# Working a Nanobody Interface on a DUF4397 Domain Protein

The target is a DUF4397 domain-containing protein from the Terrabacteria group. Its site poses a mixed chemical problem. Two arginines, R22 and R63, bring positive charge, with lysines K4 and K6 nearby and one acid, E61, among them. Close by lie greasy or flat surfaces: V62, A65, Y67, L47 and the prolines P45, P64 and P91. A binder has to answer the charge without giving up the snug, oily contacts.

The binder is a nanobody that reaches the site with three loops, CDR1, CDR2 and CDR3. Residues are numbered straight along each chain, not by an antibody scheme. Nothing here was measured in a lab: a model computes the structures, and its own judgement of the interface supplies every outcome.

Target sequence: MIRKKKPNTMNMEQPEAVQTNRAYVRFVHLSPNAPSVDITLPNGPALFSDVTFEETTEYIEVRPATYTLQVRPARNTNQVVLSVPNVTLEPGKVYTVYAVGLLNEDPALSALYLEDGV

Starting nanobody: QVQLQESGGGLVQAGGSLRLSCAASGRTFPTFDMGWFRQAPGKEREFVAAVDGVTGSTYYADSVKGRFTISRDNAKNTVFLQMNSLKPEDTAVYYCAGDGYEPLYEAGGDADYWGKGTQVTVSS

The predicted pose of the binder on its target:
């Protein structure tokens, strides 16, 4: 069995919102013709809800892991308009996920994520 | 801080069923892992079952696979352990556990949060 080794918390000079054994993520809706969206896990709760065009969410705290994120029209549990696999969020790091492009048009709706402040 | 509260333990005859519940409260966040460990007298605490908070996948110890079913109600921050076909060997204190860093089967005894435990006793 591989022993878990938790990183130390950030030193006292860092913001209290960032912990070394958590990851942090926000979402930015930059798809001009898409409706407000929810960002969900495949079988979990929404991570972000009712995010409108040009809105930047606050950061949330998540378990470090590799995620599949689903983008759905807000309050629509039956439709996934974009699935974003292989989103790896590492411990102690802060990320932004961007939705860009056009729903049902070219360039197609897509997402990318970047580590903040690198 | 996260608090975990178990319920549903008790005495049951072999072949019977019990359903354990564990409610999480406090500073919860999406994607933390939740599950169950157990400890029989004189034995080490062992992993029983978990729901991965990121993927939703369920994991079971070999000794309970096919008999126990774990489920999670995200709206209530609650996990359930349905224990069927109980055997005297299942007698133990069952602990709810949670972890915000890695899957419970990786964390083991280093998991971040633990409930106080609930006794399950299976009589022959």
């Amino acid at each position: 069995m591989i022993r878990k080794k938790k990183p130390n918390t950030m030193n006292m000079e860092q913001p209290e919102a960032v912990q070394t054994n958590r990851a942090y993520v926000r979402f930015v809706h930059l798809s001009p013709n898409a409706p407000s969206v929810d960002i969900t896990l495949p079988n979990g709760p929404a991570l972000f809800s009712d995010v409108t065009f040009e809105e930047t969410t606050e950061y949330i705290e998540v378990r470090p892991a590799t995620y599949t994120l689903q983008v759905r029209p807000a309050r629509n549990t039956n439709q996934v308009v974009l699935s974003v696999p292989n989103v790896t969020l590492e411990p102690g790091k802060v990320y932004t996920v961007y939705a860009v492009g056009l729903l049902n048009e070219d360039p197609a709706l897509s997402a990318l994520y970047l580590e903040d402040g690198v | 801080q996260v608090q975990l509260q178990e319920s549903g333990g008790g005495l049951v005859q072999a072949g019977g069923s019990l359903r354990l519940s564990c409610a999480a409260s406090g500073r919860t966040f999406p994607t933390f892992d939740m599950g169950w460990f157990r400890q029989a007298p004189g034995k080490e605490r062992e992993f029983v079952a978990a729901v991965d908070g990121v993927t939703g996948s369920t994991y079971y110890a070999d000794s309970v696979k096919g008999r126990f079913t774990i489920s999670r109600d995200n709206a209530k921050n609650t996990v359930f352990l349905q224990m069927n076909s109980l055997k005297p060997e299942d007698t133990a204190v069952y602990y709810c556990a949670g972890d915000g860093y890695e899957p419970l089967y990786e964390a083991g005894g280093d998991a971040d949060y633990w409930g106080k435990g609930t006794q399950v006793t299976v009589s022959s």

Each round tries one swap on the current lead, which at first is the starting nanobody.

## CDR1 beside E61

Round 1 is R27E. In CDR1, the binder's R27 forms a salt bridge with the target's E61. If the current lead acquires R27E, which way does binding move?

Prediction: probably nowhere; it stays flat, and the lead is unchanged. E27 settles on nothing in the target. Acid facing acid cannot rebuild the old pairing, so the likely inference is that this salt bridge contributes little here.

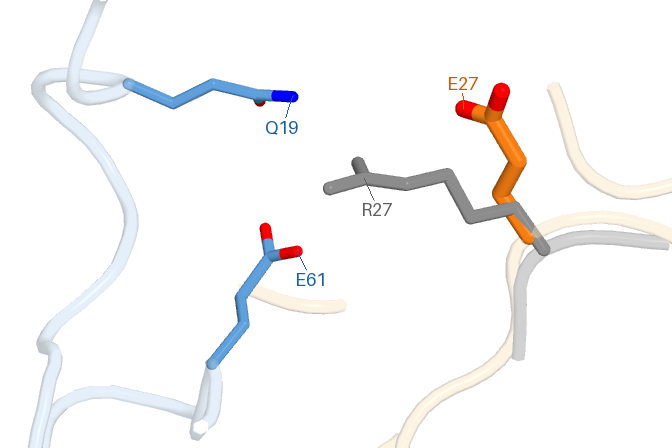
Close-up of R27E, with the old side chain gray, the new one orange and the target's Q19 and E61 blue. Only one of the repeated predictions is pictured each time, with dashes for its possible hydrogen bonds; the text follows the consensus of the predictions, so the two can differ.

## CDR3 around N21 and R22

Round 2 is Y101M. Y101, in CDR3, lies against the target's K4, K6, N21, P64 and P91. With M101 in its place, does the binder become less sticky?

Prediction: yes, less sticky, so the lead stays. M101 keeps only N21, and the whole pose shifts. Methionine is greasy but has no aromatic ring, which probably makes it a poor stand-in against lysines and prolines.

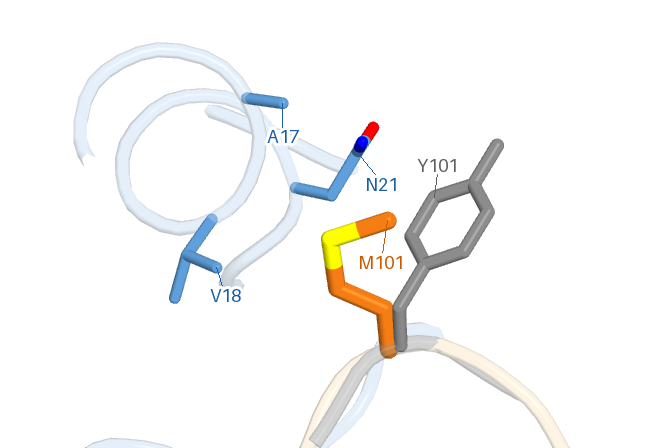
Close-up of Y101M, the old binder laid onto the new pose, with the target's A17, V18 and N21.

Round 3 is D112P. D112, late in CDR3, makes salt bridges with the target's K6 and R22. Is it correct to say that D112P outperforms the current lead?

Prediction: incorrect; it underperforms, and the lead stays. P112 has no lasting contact with the target. Y101 gains a hydrogen bond to R22 and packs against it, but loses P91, while T31 loses its hydrogen bond to Y67. The likely cost is the missing negative charge, since proline cannot pair with a basic residue.

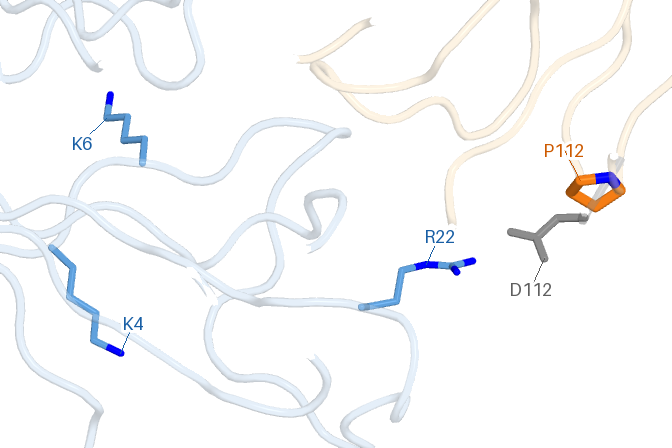
Close-up of D112P, with the target's K4, K6 and R22.

Round 4 is D112E, at the same position and on the same lead, so D112 again starts out paired with K6 and R22. Should we expect this swap to leave binding intact, or change it?

Prediction: change it, for the better. D112E becomes part of the current lead. E112 holds the salt bridge with R22, gives up the one with K6 and adds a hydrogen bond to N21. Glutamate keeps the acid on a longer side chain, which plausibly lets it serve both neighbours.

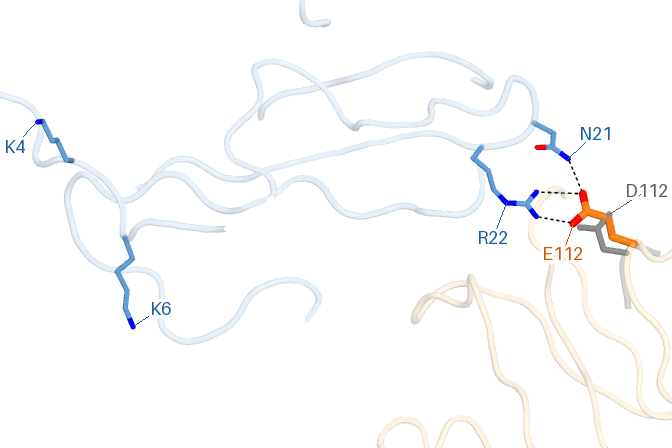
Close-up of D112E, with the target's K4, K6, N21 and R22.

## CDR2 and CDR3 around R63 and R22

Round 5 is V54I. V54, in CDR2, packs against the target's R63, A65 and Y67. If the current lead takes on V54I, which direction does binding go?

Prediction: nowhere much; it holds level, and the lead stays. I54 still packs on R63 and Y67 but loses A65, and T31 loses its hydrogen bond to Y67. One greasy, branched side chain replaces another, which may be why the lost contacts cost so little.

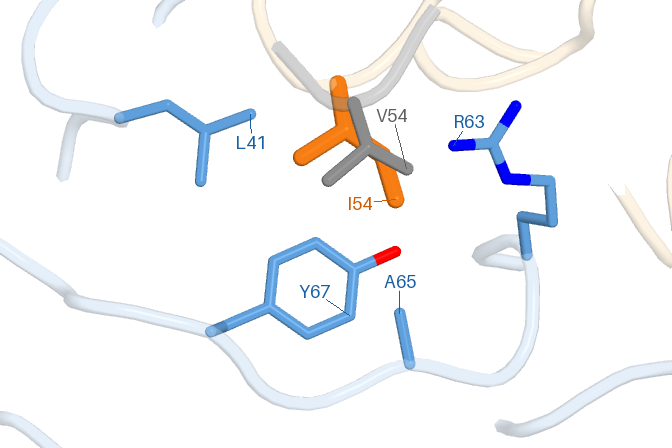
Close-up of V54I, the old binder laid onto the new pose, with the target's L41, R63, A65 and Y67.

Round 6 is G100E. G100, in CDR3, has no side chain; its backbone hydrogen-bonds to the target's R22. Does G100E make the binder less sticky?

Prediction: yes, much less sticky, so the lead stays. E100 does form a salt bridge with R22, but the backbone hydrogen bond goes. In CDR1, F29 loses V62 and R63, and T31 loses its hydrogen bond to Y67. A plausible reading is that there is little room for a side chain here, even one of the right charge.

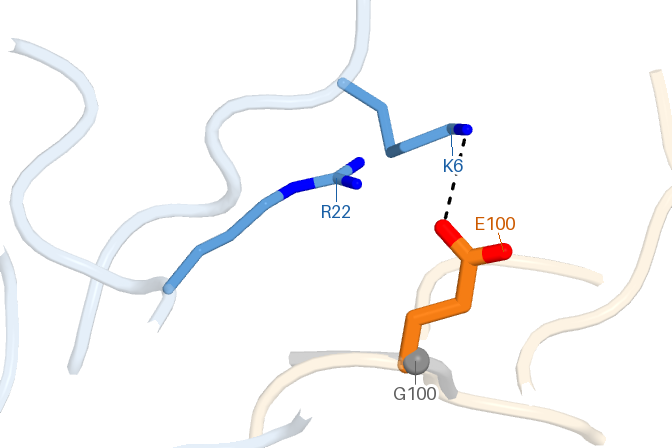
Close-up of G100E, the old binder laid onto the new pose, with the target's K6 and R22.

Round 7 is G100Q, again replacing the glycine whose backbone bonds to R22. Is it correct that this variant beats the current lead?

Prediction: incorrect; it falls far behind, and the lead stays. Q100 only grazes R63, and the bond to R22 is gone. So are R27's salt bridge with E61, F29's packing on R63 and T31's hydrogen bond to Y67. Glutamine is long but uncharged, so bulk is again the likelier problem.

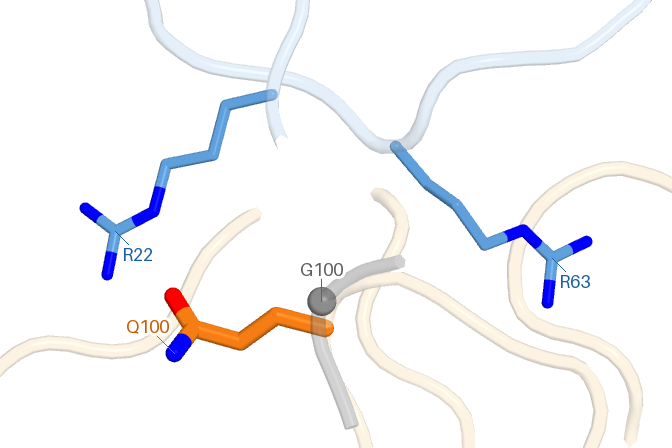
Close-up of G100Q, with the target's R22 and R63.

## CDR1 and CDR2 from P45 to R63

Round 8 is P30I. P30, in CDR1, rests against the target's L47. Should we expect P30I to leave binding as it is, or change it?

Prediction: change it, for the better. The current lead now carries both D112E and P30I. I30 packs on P45 instead of L47. T31 gains packing on V62 and a backbone hydrogen bond to R63, while F29 loses R22, E61 and V62, and R27 comes near the like-charged R22. With gains and losses this mixed, the contacts don't settle the cause; isoleucine's larger greasy surface may help.

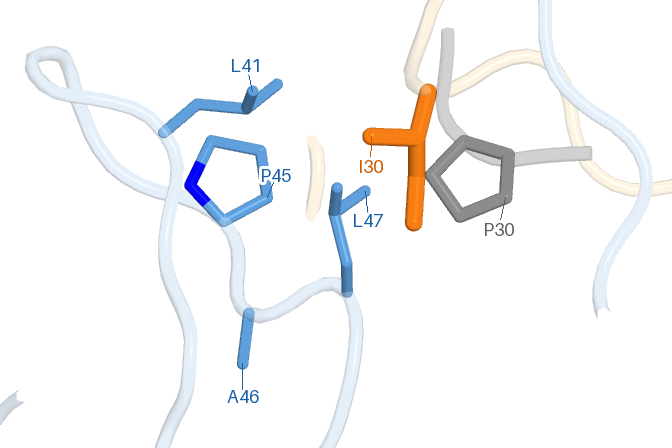
Close-up of P30I, with the target's L41, P45, A46 and L47.

Round 9 is G53S. G53, in CDR2, makes only light contact with the target's L41 and R63. With G53S on the current lead, which way does binding head?

Prediction: most likely neither way, and the lead stays. S53 makes the same light contact. Around it, F29 regains R22, E61 and V62, while T31 loses V62 and Y101 loses P64; R27 also moves away from R22. Serine is small, which probably explains why it is tolerated.

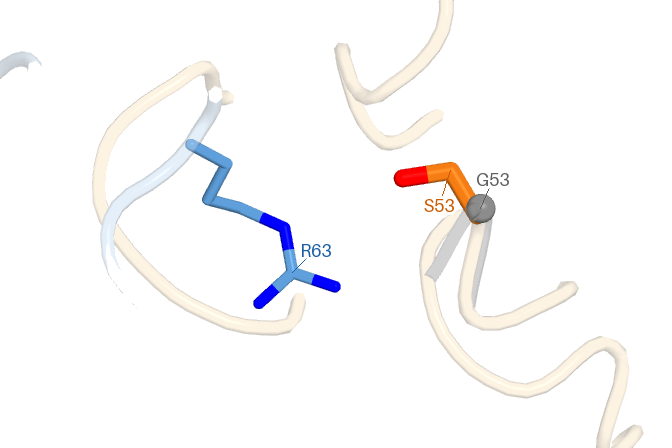
Close-up of G53S, with the target's R63.

Round 10 is G53D, starting from the same lightly placed glycine. Does the binder lose stickiness?

Prediction: yes, a great deal, so the lead stays. D53 gains a salt bridge with R63, F29 regains R22 and T31 regains its hydrogen bond to Y67. Against that, I30 loses P45 and T31 loses its backbone hydrogen bond to R63. The neighbouring D52 already pairs with R63 in the lead, so a second acid may add more repulsion than attraction.

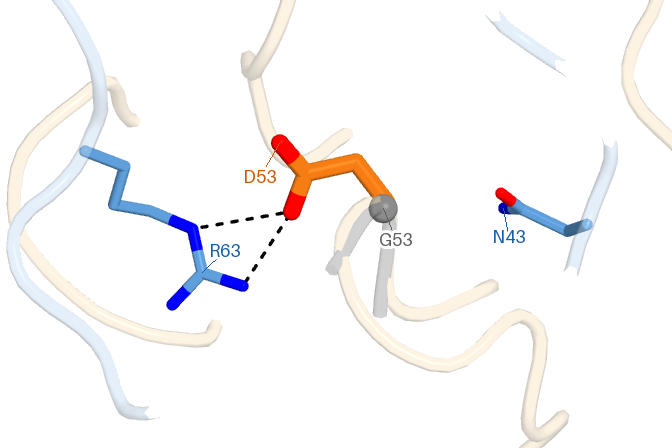
Close-up of G53D, with the target's N43 and R63.

Round 11 is T31G. T31, in CDR1, packs on the target's V62 and Y67, and both its backbone and its side chain hydrogen-bond to R63. Is T31G an improvement on the current lead?

Prediction: no; it is far worse, and the lead stays. G31 keeps only the backbone hydrogen bond, and I30 moves from P45 to L47. Glycine has no side chain to pack or to bond with, which fits the size of the drop.

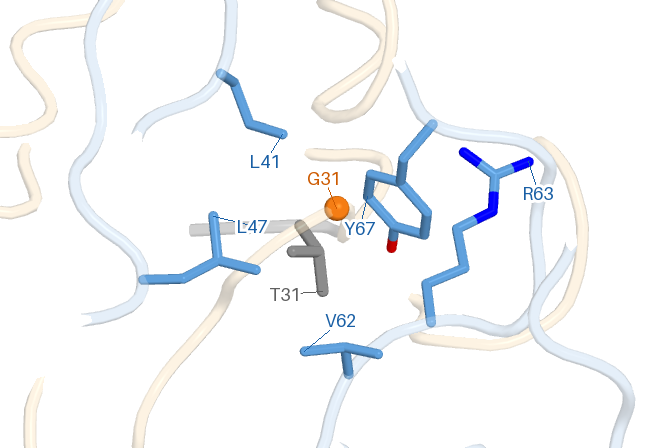
Close-up of T31G, with the target's L41, L47, V62, R63 and Y67.

Round 12 is V54T. In the current lead, V54 packs on the target's A65 and Y67. Does V54T leave binding alone, or alter it?

Prediction: it alters it, for the worse, so the lead stays. T54 still packs on both residues. Nearby, I30 reaches L47, F32 packs on R22 and D33 forms a salt bridge with R63, but T31 loses its backbone hydrogen bond to R63. The contacts alone don't explain the loss; threonine's polar hydroxyl in a greasy spot is one possible reason.

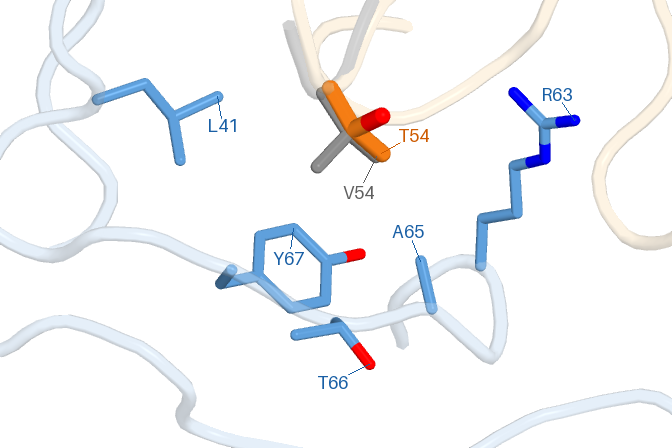
Close-up of V54T, with the target's L41, R63, A65, T66 and Y67.

## R22 and the prolines

Round 13 is Y101I. In the current lead, Y101 packs on the target's N21, P64 and P91. Given Y101I, where does binding go?

Prediction: downward, so the lead stays. I101 keeps N21 but loses both prolines, and E112 loses its hydrogen bond to N21. Like methionine, isoleucine is greasy without being aromatic, so the ring itself probably matters.

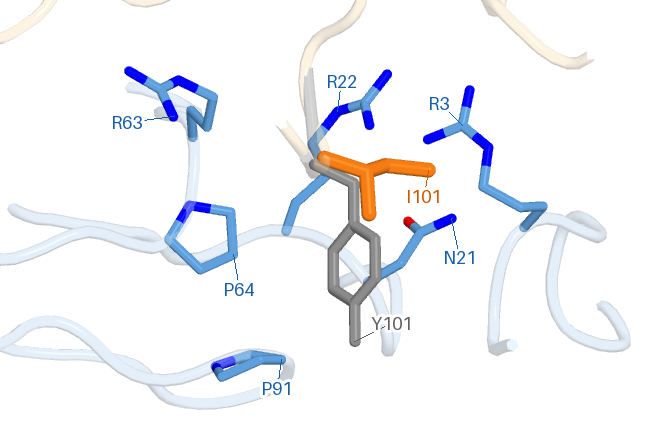
Close-up of Y101I, with the target's R3, N21, R22, R63, P64 and P91.

Round 14 is Y113R. Y113, near the end of CDR3, makes only faint contact with the target's R22. Does this swap weaken the binder's hold?

Prediction: yes, severely, so the lead stays. R113 sits close to R22, positive beside positive. I30 reaches L47 and F32 packs on V62 and R63, but T31 and G100 lose their backbone hydrogen bonds to R63 and R22. Charge repulsion is the likely cause.

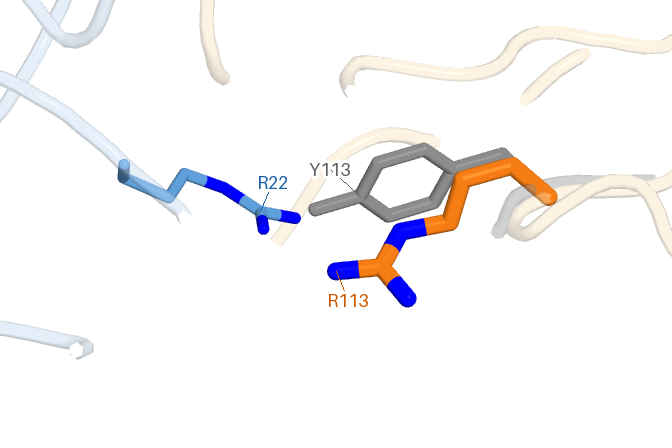
Close-up of Y113R, the old binder laid onto the new pose, with the target's R22.

Round 15 is F32R. F32, in CDR1, lightly touches the target's R22 and R63. Would it be right to say F32R outdoes the current lead?

Prediction: no; it does far worse, and the lead stays. R32 also ends up near R22. D33 gains a salt bridge with R63 and V54 packs on R63, yet the same two backbone hydrogen bonds vanish and Y101 loses P91. Another positive charge beside R22 is again the likely fault.

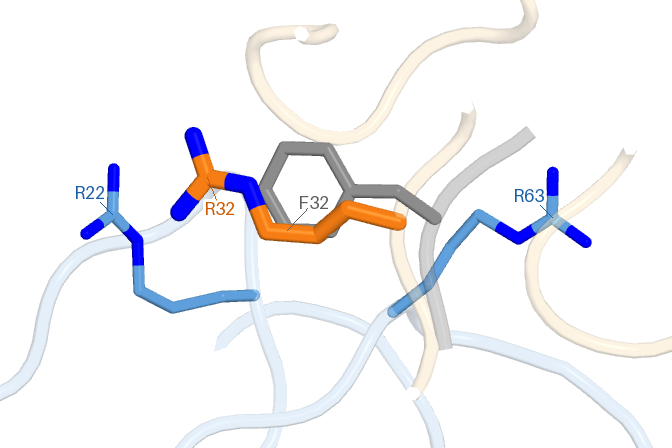
Close-up of F32R, with the target's R22 and R63.

Round 16 is G100N, at the glycine whose backbone bonds to R22. Would binding stay intact, or change?

Prediction: change, for the worse, so the lead stays. N100 keeps the backbone hydrogen bond, packs on R63 and adds a side-chain hydrogen bond to R63's backbone. More contacts, yet a poorer result: the list does not explain it, though a cost for any side chain here would fit.

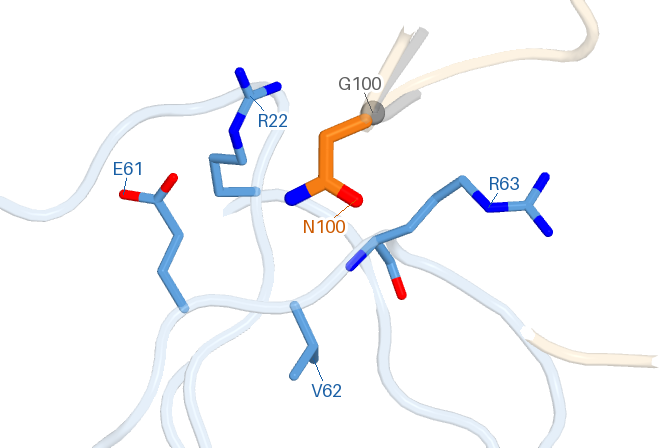
Close-up of G100N, with the target's R22, E61, V62 and R63.

## The final design

The overall best is the starting nanobody with D112E + P30I, predicted to be far better than the start.

Final nanobody: QVQLQESGGGLVQAGGSLRLSCAASGRTFITFDMGWFRQAPGKEREFVAAVDGVTGSTYYADSVKGRFTISRDNAKNTVFLQMNSLKPEDTAVYYCAGDGYEPLYEAGGDAEYWGKGTQVTVSS

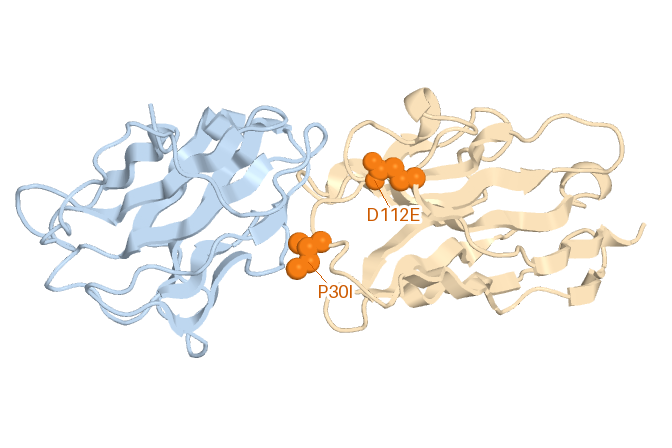
The whole final complex, target pale blue and binder pale orange, with the side chains that differ from the start as orange spheres.

## What this target wants from a binder

The predictions favor an acid at 112, where glutamate beats aspartate and proline does worse, with R22 and N21 as its partners. They favor an aromatic ring at 101, lying along N21, P64 and P91; neither greasy replacement keeps the prolines. At 31 they favor threonine over glycine, since its side chain serves V62, Y67 and R63. Position 54 suits a purely greasy side chain facing A65 and Y67, and 30 prefers isoleucine to proline, though why is less clear.

Position 100 is best left as glycine: an acid, a long amide and a short amide all do worse. Position 53 accepts serine but not aspartate. D52 and T55 also hold modelled contacts, with R63 and N43, but no swap tests them.

Above all, the predictions advise against new positive charge near R22, as at 32 and 113. They also warn that a new salt bridge is no guarantee: E100 and D53 each gain one and still fare far worse. R27's bridge to E61 looks dispensable, at least in the starting design.